User: How does a nanobody grip a surface that mixes charged side chains, which favor water, with exposed hydrophobic ones? The target is DhaM, the phosphoryl donor subunit of an Alicyclobacillus dihydroxyacetone kinase.

Target: MDGAGIVIVSHSGKLSTGLAELLHQVAPNVQVAVASASSETLGTSAESIRSAIFEMPQSHHVIVLFDLGSSLLNAEVALELLDSATQARVHLVDAPLVEGAVAAAVALQSGLSWEEAVRQAQSARMTPKIAT

Starting nanobody: QVQLQESGGGLVQAGGSLRLSCTYSGQISNIVLMGWFRQAPGKERETVATILLRSGRTQYADAVKGRFTISRDNAKDTVYLEMNSLKPEDTAVYYCASLSRKDRYGPEYNWGQGTQVTVSS

Here is the predicted structure of the unmutated complex.
Amino acid sequence: MDGAGIVIVSHSGKLSTGLAELLHQVAPNVQVAVASASSETLGTSAESIRSAIFEMPQSHHVIVLFDLGSSLLNAEVALELLDSATQARVHLVDAPLVEGAVAAAVALQSGLSWEEAVRQAQSARMTPKIAT
Amino acid sequence: QVQLQESGGGLVQAGGSLRLSCTYSGQISNIVLMGWFRQAPGKERETVATILLRSGRTQYADAVKGRFTISRDNAKDTVYLEMNSLKPEDTAVYYCASLSRKDRYGPEYNWGQGTQVTVSS
Repeated sequence: MDGAGIVIVSHSGKLSTGLAELLHQVAPNVQVAVASASSETLGTSAESIRSAIFEMPQSHHVIVLFDLGSSLLNAEVALELLDSATQARVHLVDAPLVEGAVAAAVALQSGLSWEEAVRQAQSARMTPKIAT
Repeated sequence: QVQLQESGGGLVQAGGSLRLSCTYSGQISNIVLMGWFRQAPGKERETVATILLRSGRTQYADAVKGRFTISRDNAKDTVYLEMNSLKPEDTAVYYCASLSRKDRYGPEYNWGQGTQVTVSS
């Protein structure tokens, strides 16, 4: 019903671009945008994040994943700069960046709702990479 | 429009402390973020610390973590930078800055005139 896309926020442009390429391979029908989060200029990272959110269709929900605390702060600033209608469709998700993004993208590629994609991303916090 | 006035700079010995103040006035209800920035001669301006006014969440440059603290006094419309364990490399002009939401989805940036901090060895 309502579509969803993923915004990747990282202080490293190479990291975010590489992750977006991985997501394209595993979830080719899921729209992914990247944003950089730099600590060196006031508000520039927040504008990058706002721009990435606006790359998504206005009817879509936006799942935002981030790597470090500075990326979180910049994402929070970006949300506070949005109107209330846009804020309502943007979701900051506290998850491991790579594992969470893959889980969200695969869920969306499989036709699951944005709510389920968020839950799948969050559950990556509990999934060990070394299982016995 | 937001008006910013810095104060508290000066000369201090290495290892010493200073407290910078930034008083803001004008259309302050739209301020989302306040921050301290610095610029040494011949170098680019860099972020020192920022604070989200609604949540109180802070961020610091790696070079100042554990030594500097940003804080806010709501009663005085003032943001502070407590600078401890100062080093000669902290010498710079320190600027207060604000980021405000405008009604048309664009941010408004405001900068103070700066206050000099000099740390001697």

Model: It has to bury hydrophobic surface without stranding charges. All structures and binding effects here are computed, not measured. Numbering runs sequentially along each chain, not by an antibody scheme. Substitutions are in the nanobody, and each variant is compared with the reference, the best design so far.

User: The start has no reliable pose, so its contacts are unknown. Is R101D with Y105L, both in CDR3, predicted to bind more or less avidly?

Model: Less avidly. The variant also lacks a reliable pose, so contacts cannot explain the loss.

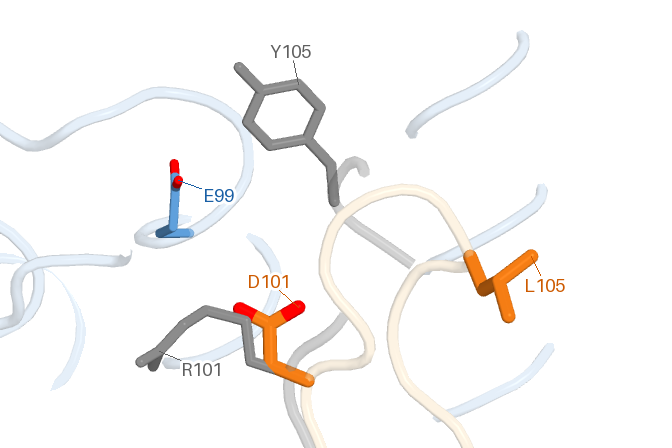
R101D and Y105L near target E99, the old binder overlaid on the new pose, with old side chains gray, new ones orange and target residues blue. The close-ups each come from a single predicted structure, whose polar contacts are dashed; the discussion ignores those that don't recur across predictions.

User: CDR3's P107 likewise has no known contacts. Does P107V give the target a stronger predicted partner?

Model: Yes, a stronger one, and it becomes the reference. A defined pose emerges, with V107 against target E47 and L81. Valine may supply a compact hydrophobic contact while freeing the backbone from proline's ring.

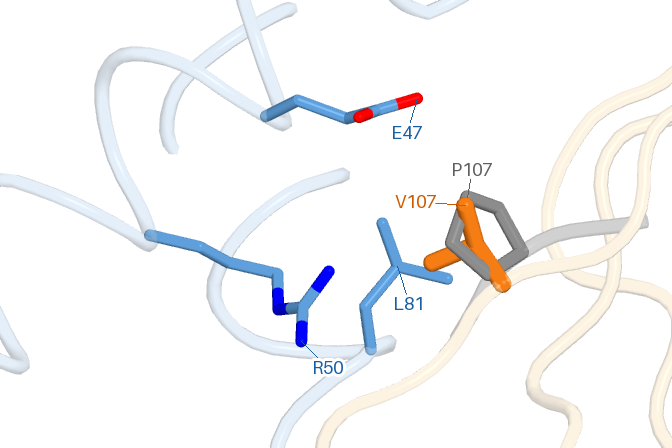
P107V with target E47, R50 and L81.

User: R57 in CDR2 lies against target L73 and forms a salt bridge with E76. Would R57V disrupt binding?

Model: Yes, predicted binding suffers, and the pose becomes uncertain. Valine probably lacks the reach, and it has no charge to offer E76.

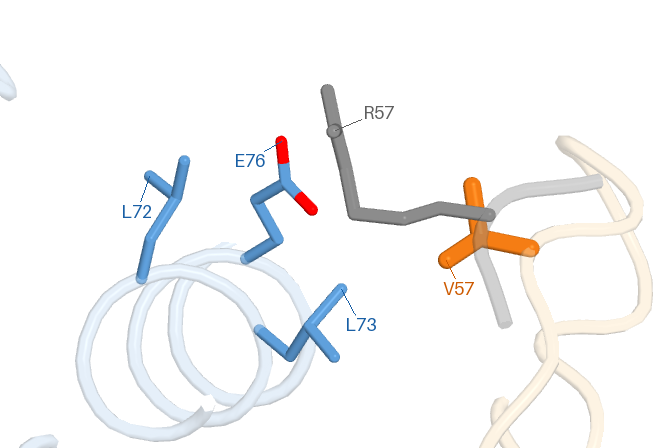
R57V with target L72, L73 and E76.

User: V107 touches target E47 and L81. Is the V107Y variant a tighter or looser binder?

Model: Far looser, by prediction, with no dependable pose. The aromatic ring is probably too large for the space valine fills.

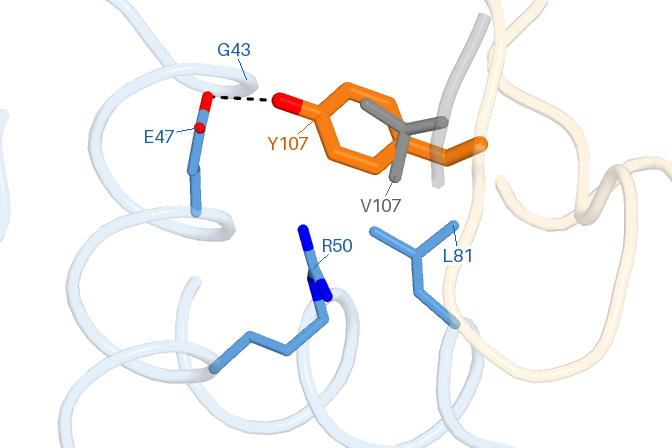
V107Y with target G43, E47, R50 and L81.

User: Y105 rests on target F54, and its backbone hydrogen-bonds to R50. Would Y105F be a stronger or weaker candidate?

Model: Neither; it is predicted to be about equivalent, so the reference stays. Phenylalanine keeps both contacts, suggesting that the hydroxyl adds little.

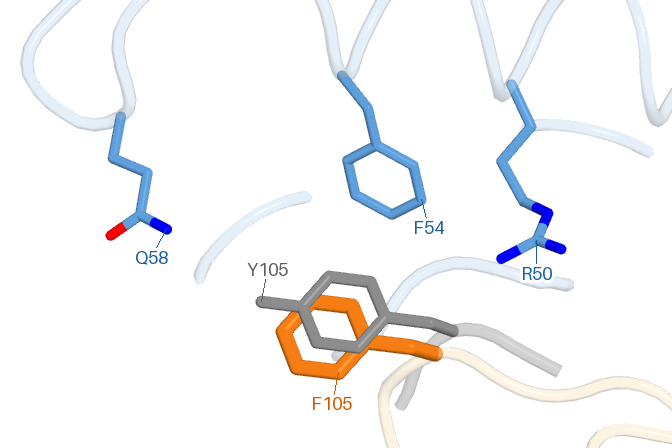
Y105F with target R50, F54 and Q58.

User: R101 hydrogen-bonds to the backbone of target E80 and touches L81. Does R101L make the nanobody stick better?

Model: No, predicted binding is much worse, and no clear pose remains. Leucine is hydrophobic enough for L81, but its side chain cannot donate that hydrogen bond, which may be the important loss.

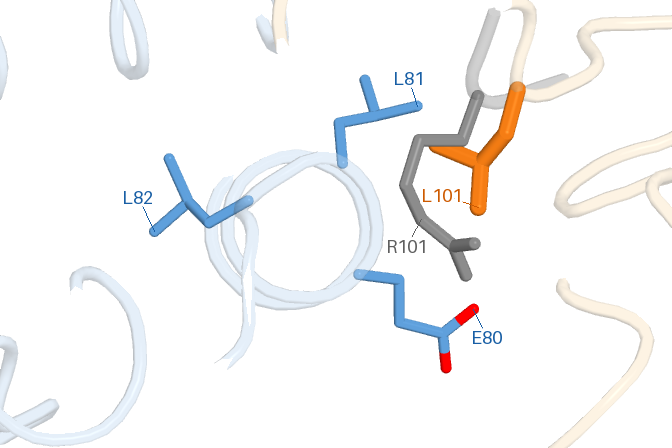
R101L with target E80, L81 and L82.

User: In CDR2, L52 contacts target E76 and V77, while R57 meets L73 and pairs with E76. Does L52G with R57K bind more or less avidly?

Model: Less avidly in the prediction, with an unsettled pose. Glycine removes a hydrophobic side chain, and lysine keeps the charge but shortens the reach. Either could be responsible.

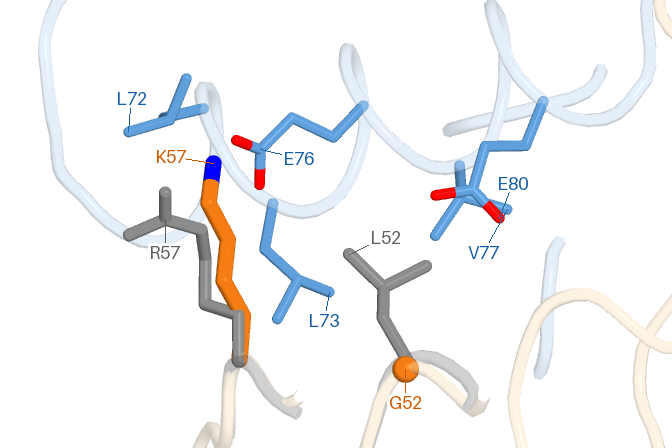
L52G and R57K overlaid on the earlier design's pose, with target L72, L73, E76, V77 and E80.

User: L99 in CDR3 touches target L42 and L81. Does L99F make a stronger partner?

Model: No, a far weaker one is predicted, without a trustworthy pose. The gap between those leucines probably fits a branched side chain better than a broad, rigid ring.

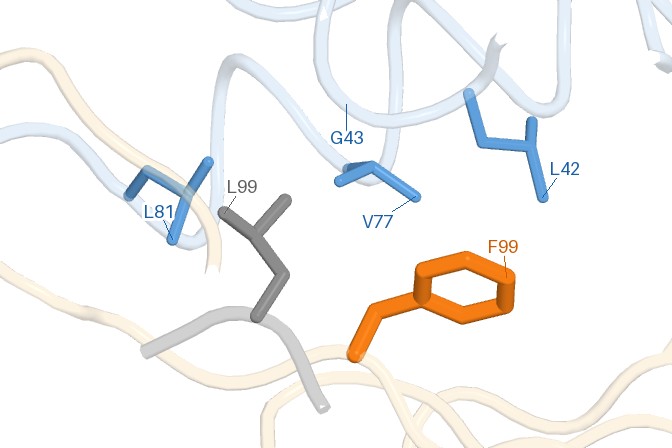
L99F with target L42, G43, V77 and L81.

User: V32 in CDR1 contacts target V77, E80 and L81. Y109 in CDR3 touches L42 and hydrogen-bonds to E47. Would V32I with Y109H disrupt binding?

Model: Yes, modelled binding weakens. I32 keeps valine's partners, while H109 stays on L42 and hydrogen-bonds to its backbone instead of E47. Nanobody L33 gains target L73, and L99 trades L81 for V77, but nanobody L52 loses V77 and R57 loses L73. The lost E47 bond or the shifted packing could explain the decline.

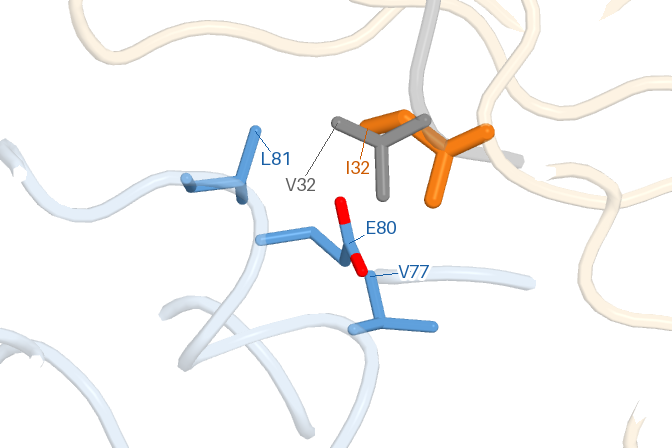
V32I with target V77, E80 and L81.

User: L52 sits on target E76 and V77, and R104 in CDR3 forms a salt bridge with D83. Is L52I with R104K tighter or looser?

Model: Tighter, as computed, and both substitutions enter the reference. I52 contacts L73 and V77, while K104 touches D83 without the salt bridge. Isoleucine's branching may suit that hydrophobic patch, but neither change appears alone, so the credit cannot be assigned.

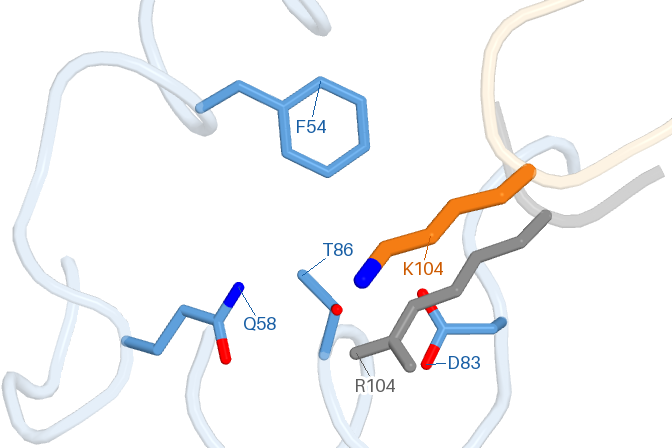
R104K with target F54, Q58, D83 and T86.

User: Y105 meets target R50 and F54, and V107 meets E47 and L81. Would Y105L with V107I be a stronger or weaker candidate?

Model: Weaker, the prediction suggests. L105 keeps the same contacts and I107 adds R50, so the contacts alone don't explain it. Losing the ring beside F54 or crowding position 107 might.

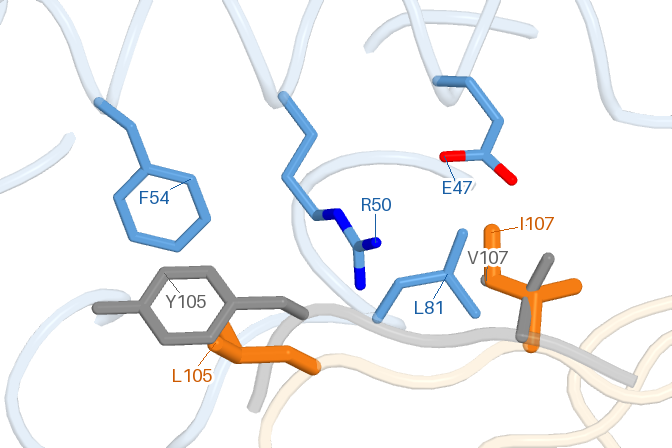
Y105L and V107I with target E47, R50, F54 and L81.

User: L99 lies against target L42 and L81. Y109 now touches L42, G43 and E47, hydrogen-bonding to the last. Does L99F with Y109F stick better?

Model: No, it is expected to bind much worse, and its pose is unreliable. F109 has no hydroxyl for E47, but L99F alone already brings a large loss, so this says little about Y109F.

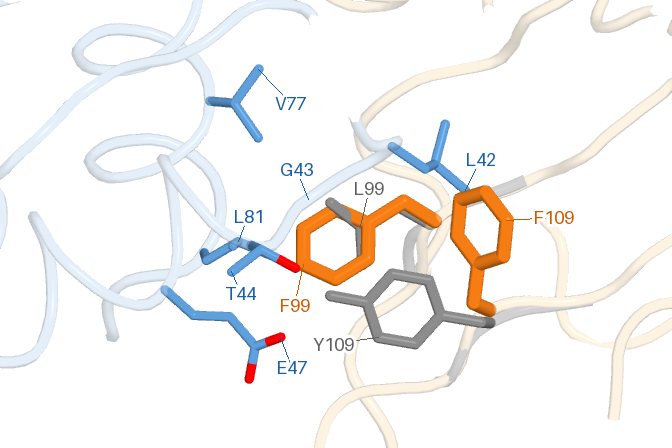
L99F and Y109F overlaid on the earlier design's pose, with target L42, G43, T44, E47, V77 and L81.

User: Given those same Y109 contacts, does Y109R bind more or less avidly?

Model: More avidly, by prediction, making it the reference. R109 forms a salt bridge with target E47, lies against L42 and hydrogen-bonds to its backbone. Nanobody A97 and W111 also gain contact with L42. Histidine makes that backbone bond too, so arginine's likely advantage is engaging E47 at the same time.

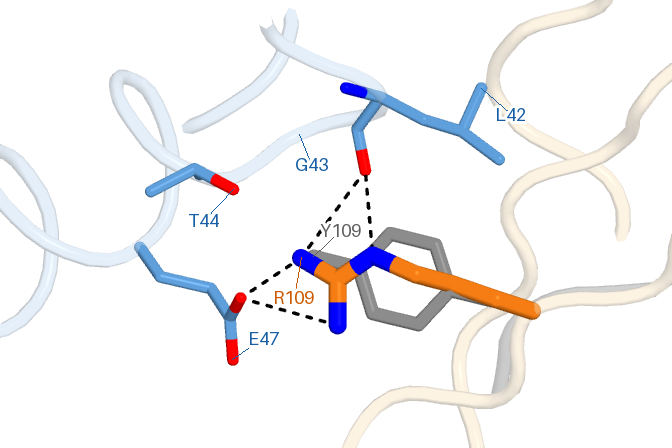
Y109R with target L42, G43, T44 and E47.

User: Neither I28 in CDR1 nor D103 in CDR3 touches the target consistently. Does I28T with D103S make a stronger partner?

Model: No, a roughly equivalent one is predicted, and the reference stands. T28 makes no lasting contact, S103 grazes target R50, and nanobody K104 gains a backbone hydrogen bond to R50. These additions seem too peripheral to matter.

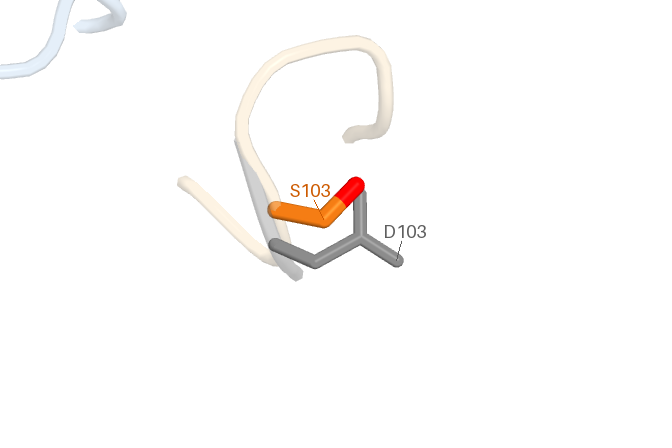
D103S, with no target residue close enough to draw.

User: Would I28T alone, at that noncontacting position, disrupt binding?

Model: No, predicted binding looks undisturbed, and the reference is kept. Threonine also stays clear of the target, which probably explains the indifference.

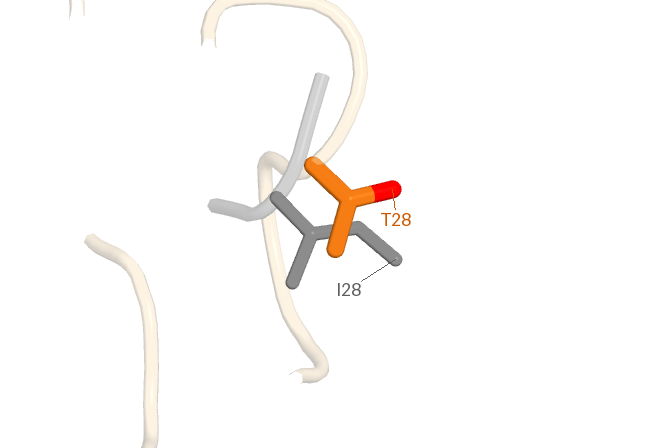
I28T, with no target residue close enough to draw.

User: Which design is best overall?

Model: The one carrying L52I, R104K, P107V and Y109R. It is predicted to bind far better than the start, with moderate confidence in its interface.

Final nanobody: QVQLQESGGGLVQAGGSLRLSCTYSGQISNIVLMGWFRQAPGKERETVATIILRSGRTQYADAVKGRFTISRDNAKDTVYLEMNSLKPEDTAVYYCASLSRKDKYGVERNWGQGTQVTVSS

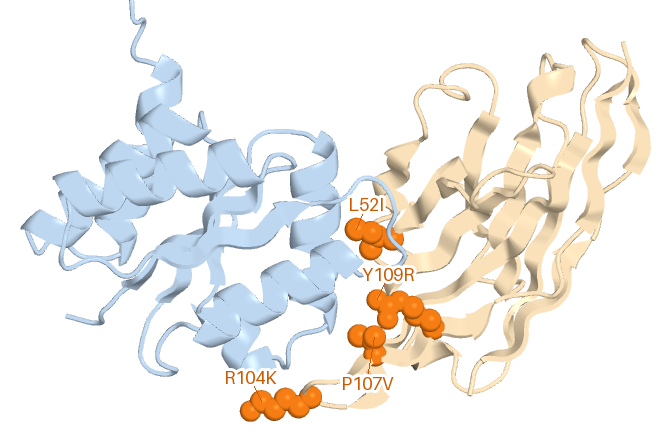
The final complex, target pale blue and nanobody pale orange, with side chains that differ from the start as orange spheres.

User: What does this target want from a binder?

Model: The predictions favor a closely fitted hydrophobic center bordered by arginines. Nanobody V32, I52, L99 and V107 together cover target L42, L73, V77 and L81, with framework F37 and W111 also meeting L42. Nanobody R57 and R109 pair with target E76 and E47, while R101 hydrogen-bonds to the backbone of E80. Nanobody R54 pairs with E80 too, though no variant tests it. At position 105, either tyrosine or phenylalanine suits target F54.

The predictions argue against aromatic bulk at 99 and 107, proline at 107, and trading the arginines at 57 or 101 for shorter hydrophobic residues. Glycine at 52 and leucine at 105 are suspect, but appear only alongside other substitutions. Changes at the fringe, at 28 and 103, offer little.